Mutational analysis of a minibinder designed against a carboxypeptidase regulatory-like domain-containing protein

The target was a bacterial carboxypeptidase regulatory-like domain-containing protein.

Target sequence: MTETWISEIYTVPVEKGYRTRGLDVDRNGVLWTALAGSSHFASFDRSACTVFGGPEARDGRQCDAGWSFYKAPGPNFRNTDIGTDFHYYNWVDQFNTLGLGENIPIANGSSSDSLLALDPETGEWTILRVPYPQGFHSRGLDGRIDDPDAGWKGRGVYATYGADAAWHVEGGPVEPGNLVKFQIRPDPLAH

Starting sequence of the 64-residue minibinder: LEEILSLFDDLDDDDVEYYRDDFDGDNVFAAIFYKDDDGQKILVYAIDDEENGESKIVIMYKKR

Folding the sequences together gives this model.
Amino acid sequence: MTETWISEIYTVPVEKGYRTRGLDVDRNGVLWTALAGSSHFASFDRSACTVFGGPEARDGRQCDAGWSFYKAPGPNFRNTDIGTDFHYYNWVDQFNTLGLGENIPIANGSSSDSLLALDPETGEWTILRVPYPQGFHSRGLDGRIDDPDAGWKGRGVYATYGADAAWHVEGGPVEPGNLVKFQIRPDPLAH
Amino acid sequence: LEEILSLFDDLDDDDVEYYRDDFDGDNVFAAIFYKDDDGQKILVYAIDDEENGESKIVIMYKKR
């Protein structure tokens, strides 16, 4: 039996967001892509679609209803609605490795030295900052549960960290890449 | 693109359940490979065509 690839193309509505740099999927099959140029996180839920191919899908705009857009926190460029942050990568924490819940999409904040976790149910953001003035330009994200019996201490999100991108580290020497682990204590007195 | 499809065939042959990578190619910046709840193997990749100002996702799967 000959295997045949089916391909479906879905274009980000440019009036809503642009310049994708990352991609991941949650456990419900929802796709998440960081829109670096417009400073958004976008999700695509194919289950909202009724047209998947053919002439009606030629421009990729056959399922705009599948897209949702979440503007990243932080300031805008002066006199605009355009966010100043830039998102080179994203990841979905499918298994609650950070402690914020399952299926939590996380984008890097390359201009804000942060990881930016979004609760898609509420639209609220949790910001995990690297202490100034170290600078933080993340290109990779992955969560791990190293010790499931240790609670929050046995889990976390790892990010690659490259000070040699220079735009994050003004006036200092360019440093080689590093790895940073983020953990969230659920409260100061308990697991 | 051919590199992504070659990688997908290797992942499929090795029965890999989930894989993701970033790319710094011409128009492709990210790809993922995974199985959905029905066991369908799916490749998704992200395209940013900076010259034409368009961003797209492409969802690929083998029939049945």
């Amino acid at each position: 039996m000959t295997e045949t690839w089916i391909s479906e193309i879905y274009t980000v509505p440019v009036e809503k967001g642009y310049r994708t740099r990352g991609l991941d999927v949650d456990r419900n099959g929802v796709l998440w892509t960081a829109l670096a140029g417009s400073s958004h996180f976008a999700s695509f839920d194919r289950s909202a679609c009724t047209v998947f191919g053919g002439p009606e899908a030629r421009d990729g705009r056959q399922c705009d209803a599948g897209w949702s857009f979440y503007k990243a926190p932080g300031p805008n460029f002066r006199n605009t609605d355009i966010g100043t942050d830039f998102h080179y990568y994203n990841w979905v924490d499918q298994f609650n490795t950070l402690g914020l819940g399952e299926n939590i999409p996380i984008a890097n904040g390359s201009s804000s030295d942060s990881l930016l976790a979004l609760d898609p149910e509420t639209g609220e953001w949790t910001i995990l900052r690297v202490p100034y003035p170290q600078g933080f330009h993340s290109r990779g994200l992955d969560g791990r549960i190293d010790d499931p019996d240790a609670g929050w201490k046995g889990r976390g999100v790892y990010a690659t960290y490259g000070a040699d991108a220079a735009w994050h580290v003004e006036g200092g020497p360019v440093e080689p890449g590093n790895l940073v682990k983020f953990q969230i204590r659920p409260d100061p007195l308990a697991h | 693109l051919e590199e992504i499809l070659s990688l997908f065939d290797d992942l499929d042959d090795d029965d890999v359940e989930y894989y993701r990578d970033d790319f710094d190619g011409d128009n492709v910046f990210a790809a993922i490979f995974y199985k959905d709840d029905d066991g369908q193997k799916i490749l998704v990749y992200a395209i940013d065509d900076e010259e034409n100002g368009e961003s797209k996702i492409v969802i690929m799967y083998k029939k049945r």

All structures and binding outcomes described here were computational predictions, and none was measured.

In round 1, F29Y/A30G/K56S left predicted affinity about the same, so the starting design remained the template, the best design so far and the basis for each new variant. In the binder's second strand, Tyr29 stayed against target Arg21 and added a backbone hydrogen bond to target Gly22, while Gly30 lost most of alanine's contact with target Gly22 and Leu23. In the fourth strand, Ser56 traded lysine's packing against target Ile9 and Thr11 for a hydrogen bond to Thr11. Gains and losses may have cancelled.

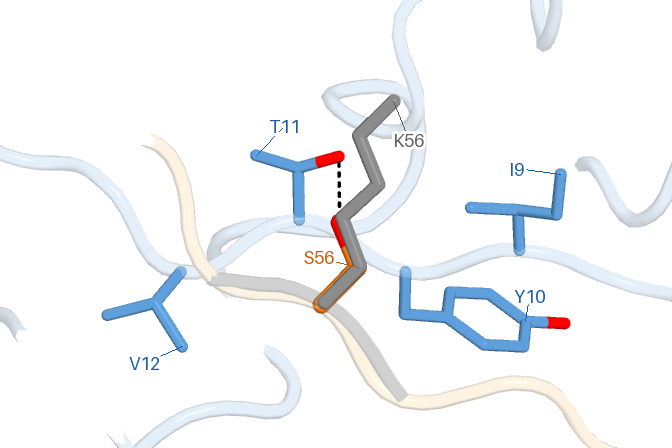
K56S is shown with the old side chain in gray, the new one in orange and target Ile9, Tyr10, Thr11 and Val12 in blue. Throughout, dashed lines are the polar contacts of just the one model drawn; some don't hold up in repeat predictions, and the text doesn't count them.

Round 2 introduced I32W, and predicted affinity held steady. The binder's second-strand Ile32 had lain against target Leu23, Asp24 and Val25, and tryptophan retained the first two. Its bulk appeared to be tolerated without benefit, and the template was kept.

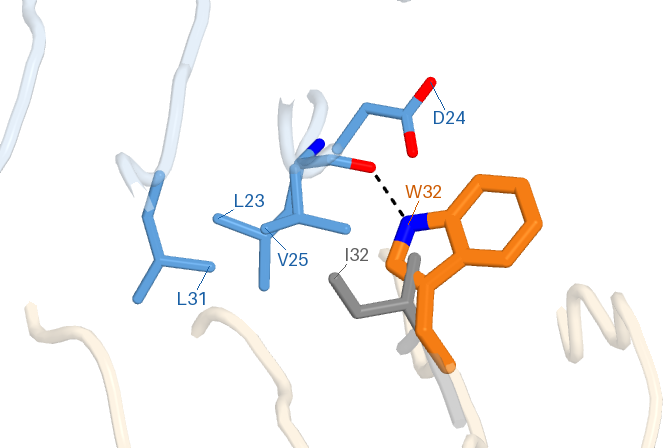
I32W is shown beside target Leu23, Asp24, Val25 and Leu31.

F29L, in round 3, gave a comparable predicted binder and was not adopted. Leucine touched target Thr20 as well as Arg21, although binder Asp48 and Glu50 lost their salt bridges to the target loop bearing Arg19 and Arg21. An aromatic ring thus seemed dispensable at position 29.

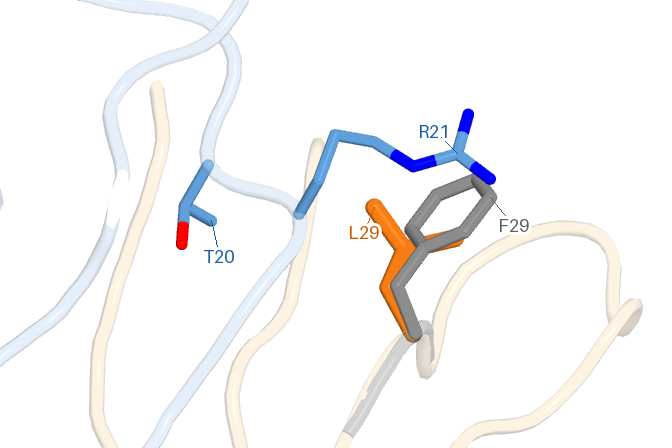
F29L is shown with target Thr20 and Arg21.

In round 4, F23I/I32V/V58T was predicted to improve binding and became the template. Binder loop position 23 had no consistent target contact before or after. Val32 kept target Leu23 and Asp24 but lost Val25, and fourth-strand Thr58 only grazed target Ile9, against which valine had rested. Binder Arg20 gained contact with target Tyr89, but these changes did not clearly explain the gain, and no single mutation could be credited.

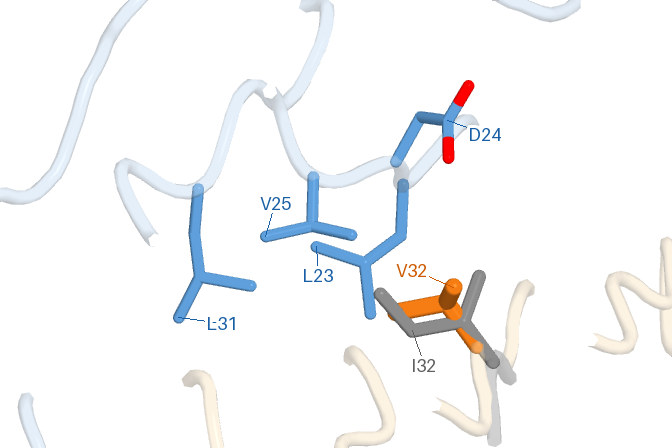
I32V is shown beside target Leu23, Asp24, Val25 and Leu31.

With F29K in round 5, predicted affinity rose, and the mutation was carried forward. Lysine lay against target Arg21, as phenylalanine had, while binder Lys62 regained packing against target Glu3. Bringing two positive charges together is usually unfavorable, so the local contacts did not account for this result.

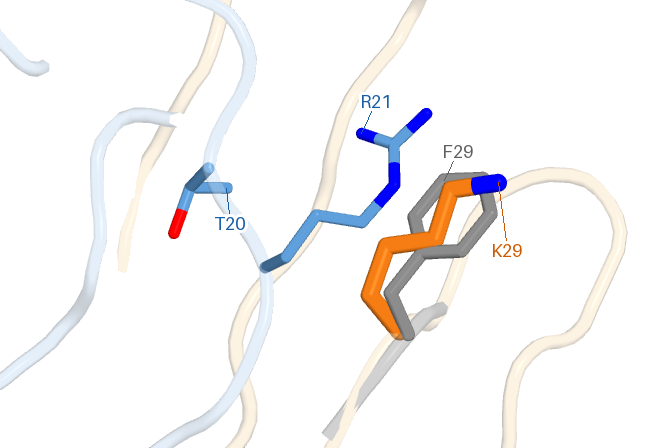
F29K is shown with target Thr20 and Arg21.

Round 6 combined D9N/K29D/V32A, giving a poorer predicted binder that was discarded. Asn9, in the binder's helix, remained peripheral. Asp29 made only faint contact with target Arg21 despite its complementary charge, and Ala32 lost most of valine's contact with target Leu23 and Asp24. Binder Arg20 also lost its bonds to target Leu141 and Asp142. The shorter side chains may have loosened the interface, though their effects could not be separated.

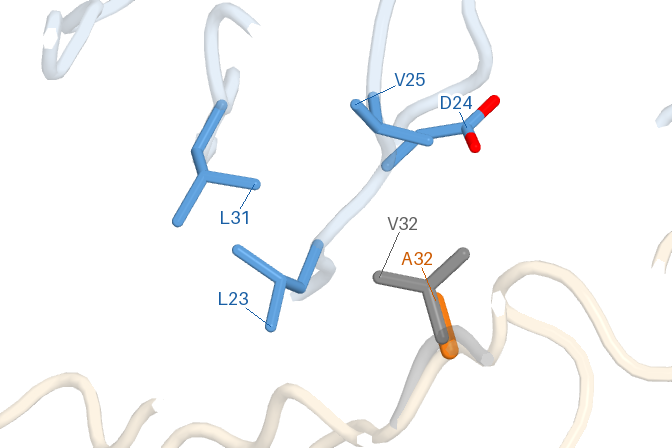
V32A is shown beside target Leu23, Asp24, Val25 and Leu31.

R20D/V44F/G53Y lowered predicted affinity in round 7 and was dropped. Arg20, in the binder's first strand, had formed salt bridges with target Asp24 and Asp142, touched Trp91 and hydrogen-bonded to the Leu141 backbone. Aspartate kept none of this, plausibly because the acidic site repelled it. The other mutations may also have mattered: binder Phe44 kept target Leu31 but lost Leu23, and binder Tyr53 reached target Tyr18.

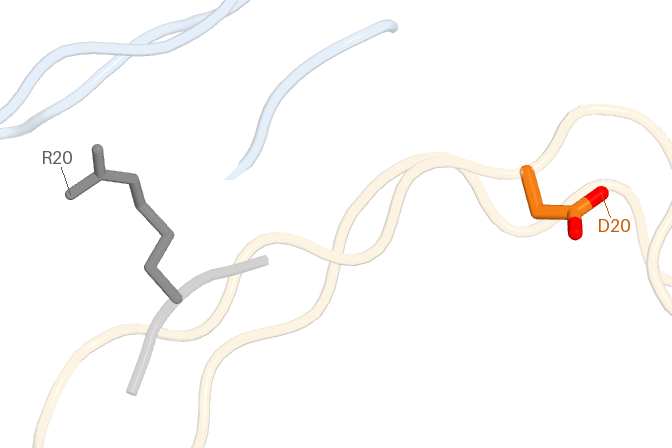
R20D is shown with the old binder laid onto the new pose and no target residue near enough to draw.

In round 8, D22V was predicted to impair binding, and the template stood. The binder's first-strand Asp22 had rested against target Tyr89, whereas valine made no lasting contact. Nearby, binder Tyr18 lost its hydrogen bond to target Asp24, and binder Arg20 its packing against that residue, suggesting that Asp22 helped to seat the strand.

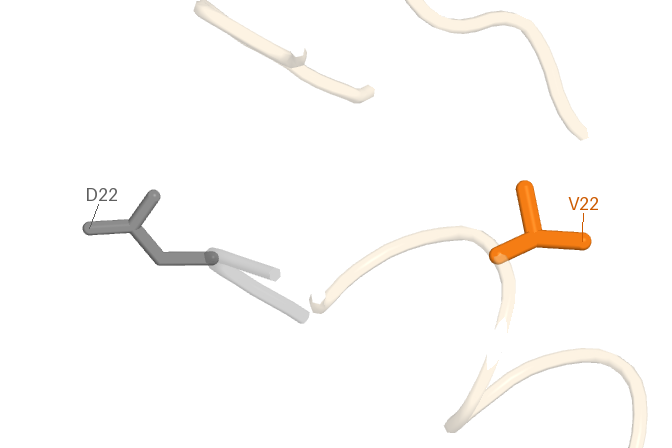
D22V is shown with the old binder superposed on the new pose and no target residue within drawing range.

Round 9 tested K56S alone, with little change in predicted affinity. Serine only brushed target Ile9 and Thr11, along which lysine had lain. The long side chain therefore seemed to contribute little, though it stayed in the template.

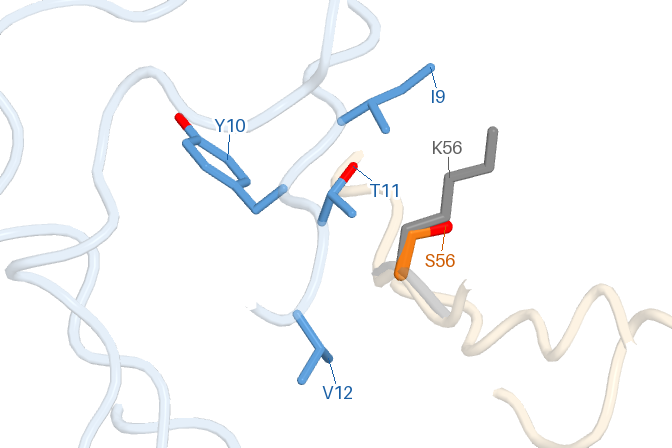
K56S is shown along target Ile9, Tyr10, Thr11 and Val12.

I57R, in round 10, produced a far poorer predicted binder and was rejected. The binder's fourth-strand Ile57 had paired with the backbone of target Tyr10 and nestled among the rings of target Tyr10, Phe44 and Trp67. The variant could not be placed reliably on the target, so its contacts were unknown, but burying a charge in this hydrophobic site was probably costly.

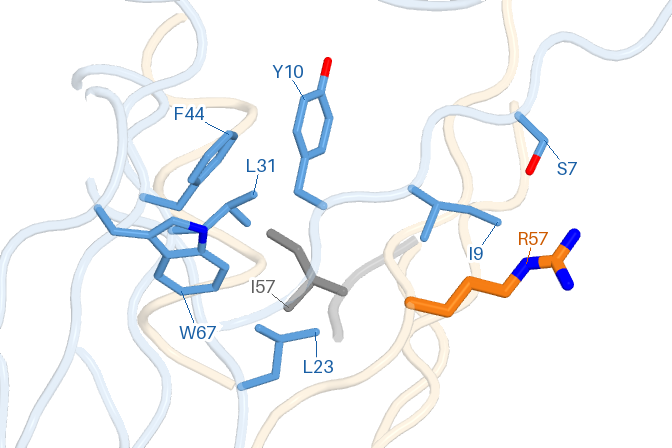
I57R is laid onto the earlier design's pose, among target residues including Tyr10, Leu31, Phe44 and Trp67.

With K29W/E50Y in round 11, predicted affinity fell, and neither mutation was kept. Trp29 still contacted target Arg21. In a binder loop, Tyr50 replaced glutamate's salt bridge to target Arg19 with packing there and hydrogen bonds to Arg19 and Arg21. Losing either that charge pair or Lys29 could have been responsible.

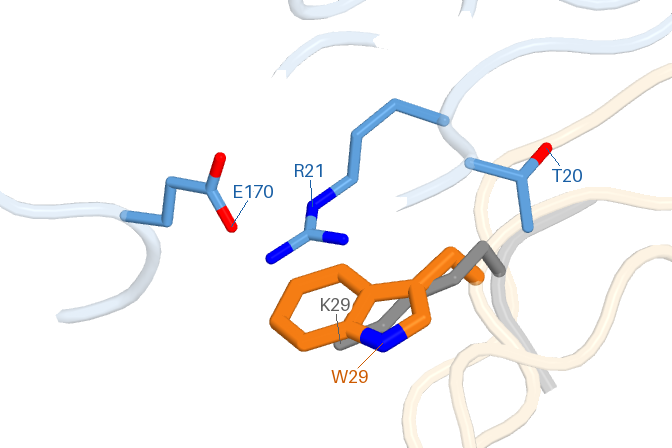
K29W is shown with target Thr20, Arg21 and Glu170.

Round 12 brought D22S/K29F, for which predicted affinity was lower, leaving the template in place. Ser22 preserved the contact with target Tyr89, but Phe29 no longer engaged the target consistently. Undoing the favorable mutation of round 5 was a plausible cause, although the serine could have contributed.

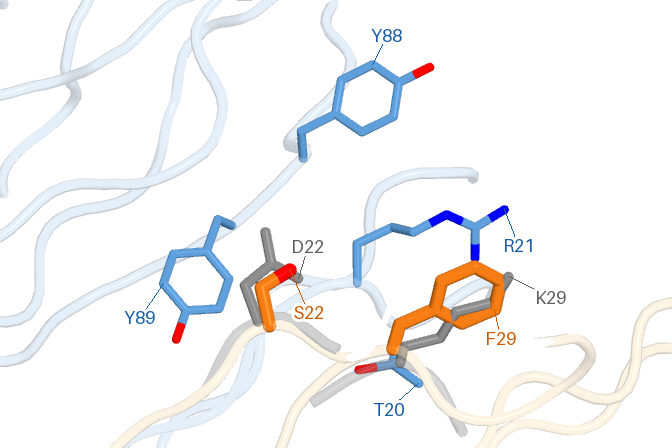
D22S/K29F is shown with target Thr20, Arg21, Tyr88 and Tyr89.

In round 13, D24W/I59A was predicted to impair binding greatly and was set aside. Binder loop position 24 had no stable target contact with either side chain. Fourth-strand Ala59 kept the backbone hydrogen bond to target Glu8 but lost isoleucine's packing against target Tyr10 and Leu31, and binder Arg20 lost its salt bridge to target Asp24. A gap in the hydrophobic interface was a likely explanation, but I59A was never tested alone.

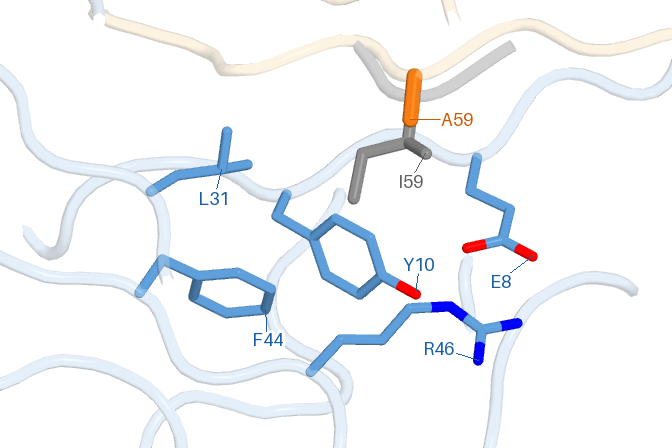
I59A is shown among target Glu8, Tyr10, Leu31, Phe44 and Arg46.

D48H/I57L, in round 14, gave a better predicted binder, which became the template. Third-strand His48 gave up aspartate's salt bridge to target Arg21 and formed a hydrogen bond to target Arg19. Leu57 kept the backbone pairing and the contact with target Trp67, while its side chain shifted from target Tyr10 and Phe44 to Leu31. Binder Asp24 also gained a salt bridge to target Arg21 and a hydrogen bond to target Tyr89. Either mutation, or both, could have produced the gain.

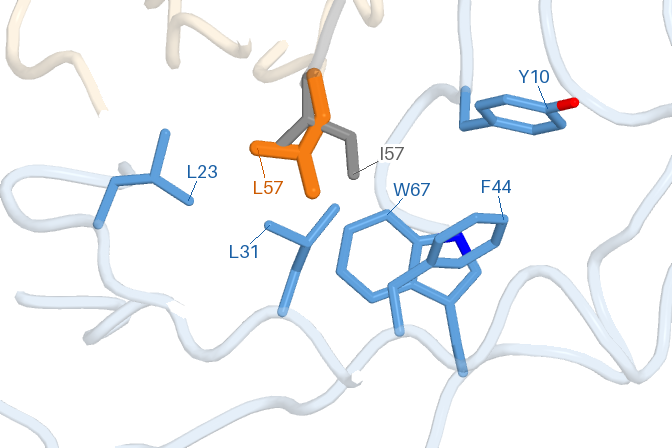
I57L is shown among target Tyr10, Leu23, Leu31, Phe44 and Trp67.

Round 15 introduced Y34V, and predicted affinity fell sharply, so tyrosine was retained. At this second-strand position, valine still touched target Val25, but binder Asp24 lost target Tyr89 and binder Leu5 lost target Trp5. The larger ring may have helped to orient the binder, although the local contacts did not explain so large an effect.

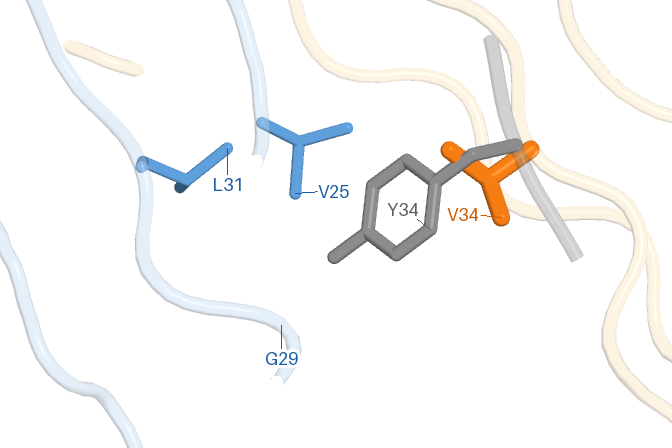
Y34V is shown beside target Val25, Gly29 and Leu31.

With A30I in round 16, predicted affinity was much lower, and alanine was kept. Isoleucine maintained the contacts with target Gly22 and Leu23 and also reached Tyr89, while binder Asp24 lost its bonds to target Arg21 and Tyr89. Since glycine had been tolerated within the round 1 combination, the branched side chain probably crowded a site suited to small residues.

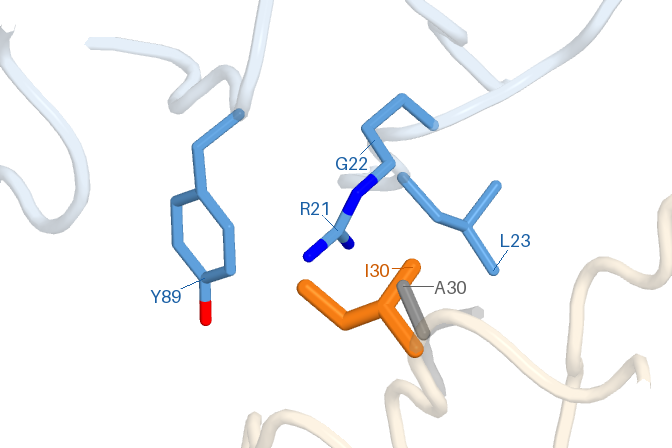
A30I is shown with target Arg21, Gly22, Leu23 and Tyr89.

In round 17, D9I/K63Y left predicted affinity essentially unchanged and was not adopted. Ile9 removed a negative charge near target Glu3 but made no persistent contact. Near the binder's C-terminus, Tyr63 reproduced lysine's backbone hydrogen bond to target Thr4 and its packing against Thr4 and Ile6, suggesting that side-chain identity mattered little there.

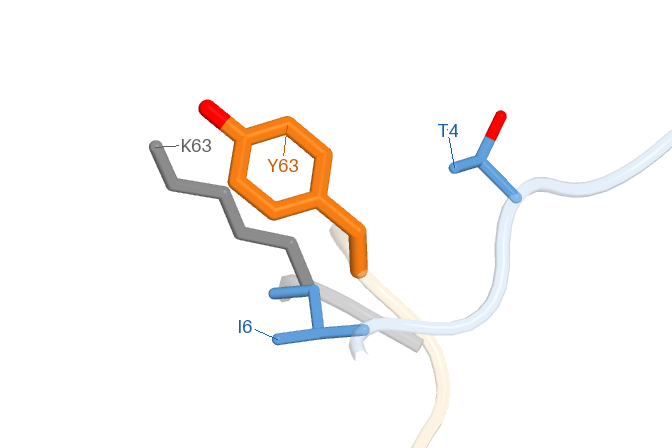
K63Y is shown beside target Thr4 and Ile6.

The best design was therefore the template from round 14. It carried F23I/F29K/I32V/D48H/I57L/V58T and was a far better predicted binder than the starting design, with a confidently modelled interface.

Final sequence: LEEILSLFDDLDDDDVEYYRDDIDGDNVKAAVFYKDDDGQKILVYAIHDEENGESKLTIMYKKR

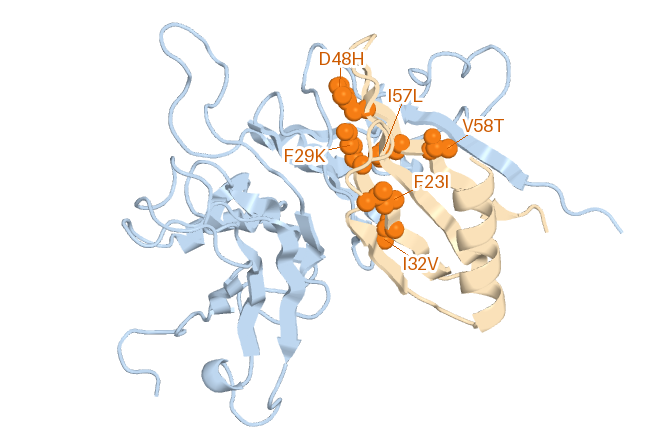
The final complex is shown with the target in pale blue, the binder in pale orange and the side chains that differ from the start as orange spheres.

Overall, the predictions favored a binder whose fourth strand and following loop paired, backbone to backbone, with the target from Thr4 to Val12. They favored sizeable aliphatic side chains at binder positions 57 and 59, facing the hydrophobic patch around target Tyr10, Leu31 and Trp67. Along target Gly22 to Val25, the preferred binder residues were a small one at 30 and tyrosine at 34, while position 32 accepted valine, isoleucine or tryptophan.

Among the polar contacts, the best model placed binder Arg20 between target Asp24 and Asp142, binder Asp22 and Asp24 against target Tyr89, and binder His48 and Glu50 at target Arg19. Lysine was favored at binder position 29 despite the neighboring target arginine, whereas positions 9, 56 and 63 appeared permissive. The predictions argued most directly against arginine at 57, bulk at 30 and valine at 22 or 34, and, on evidence from combined mutations only, against an acid at 20 or alanine at 32 or 59.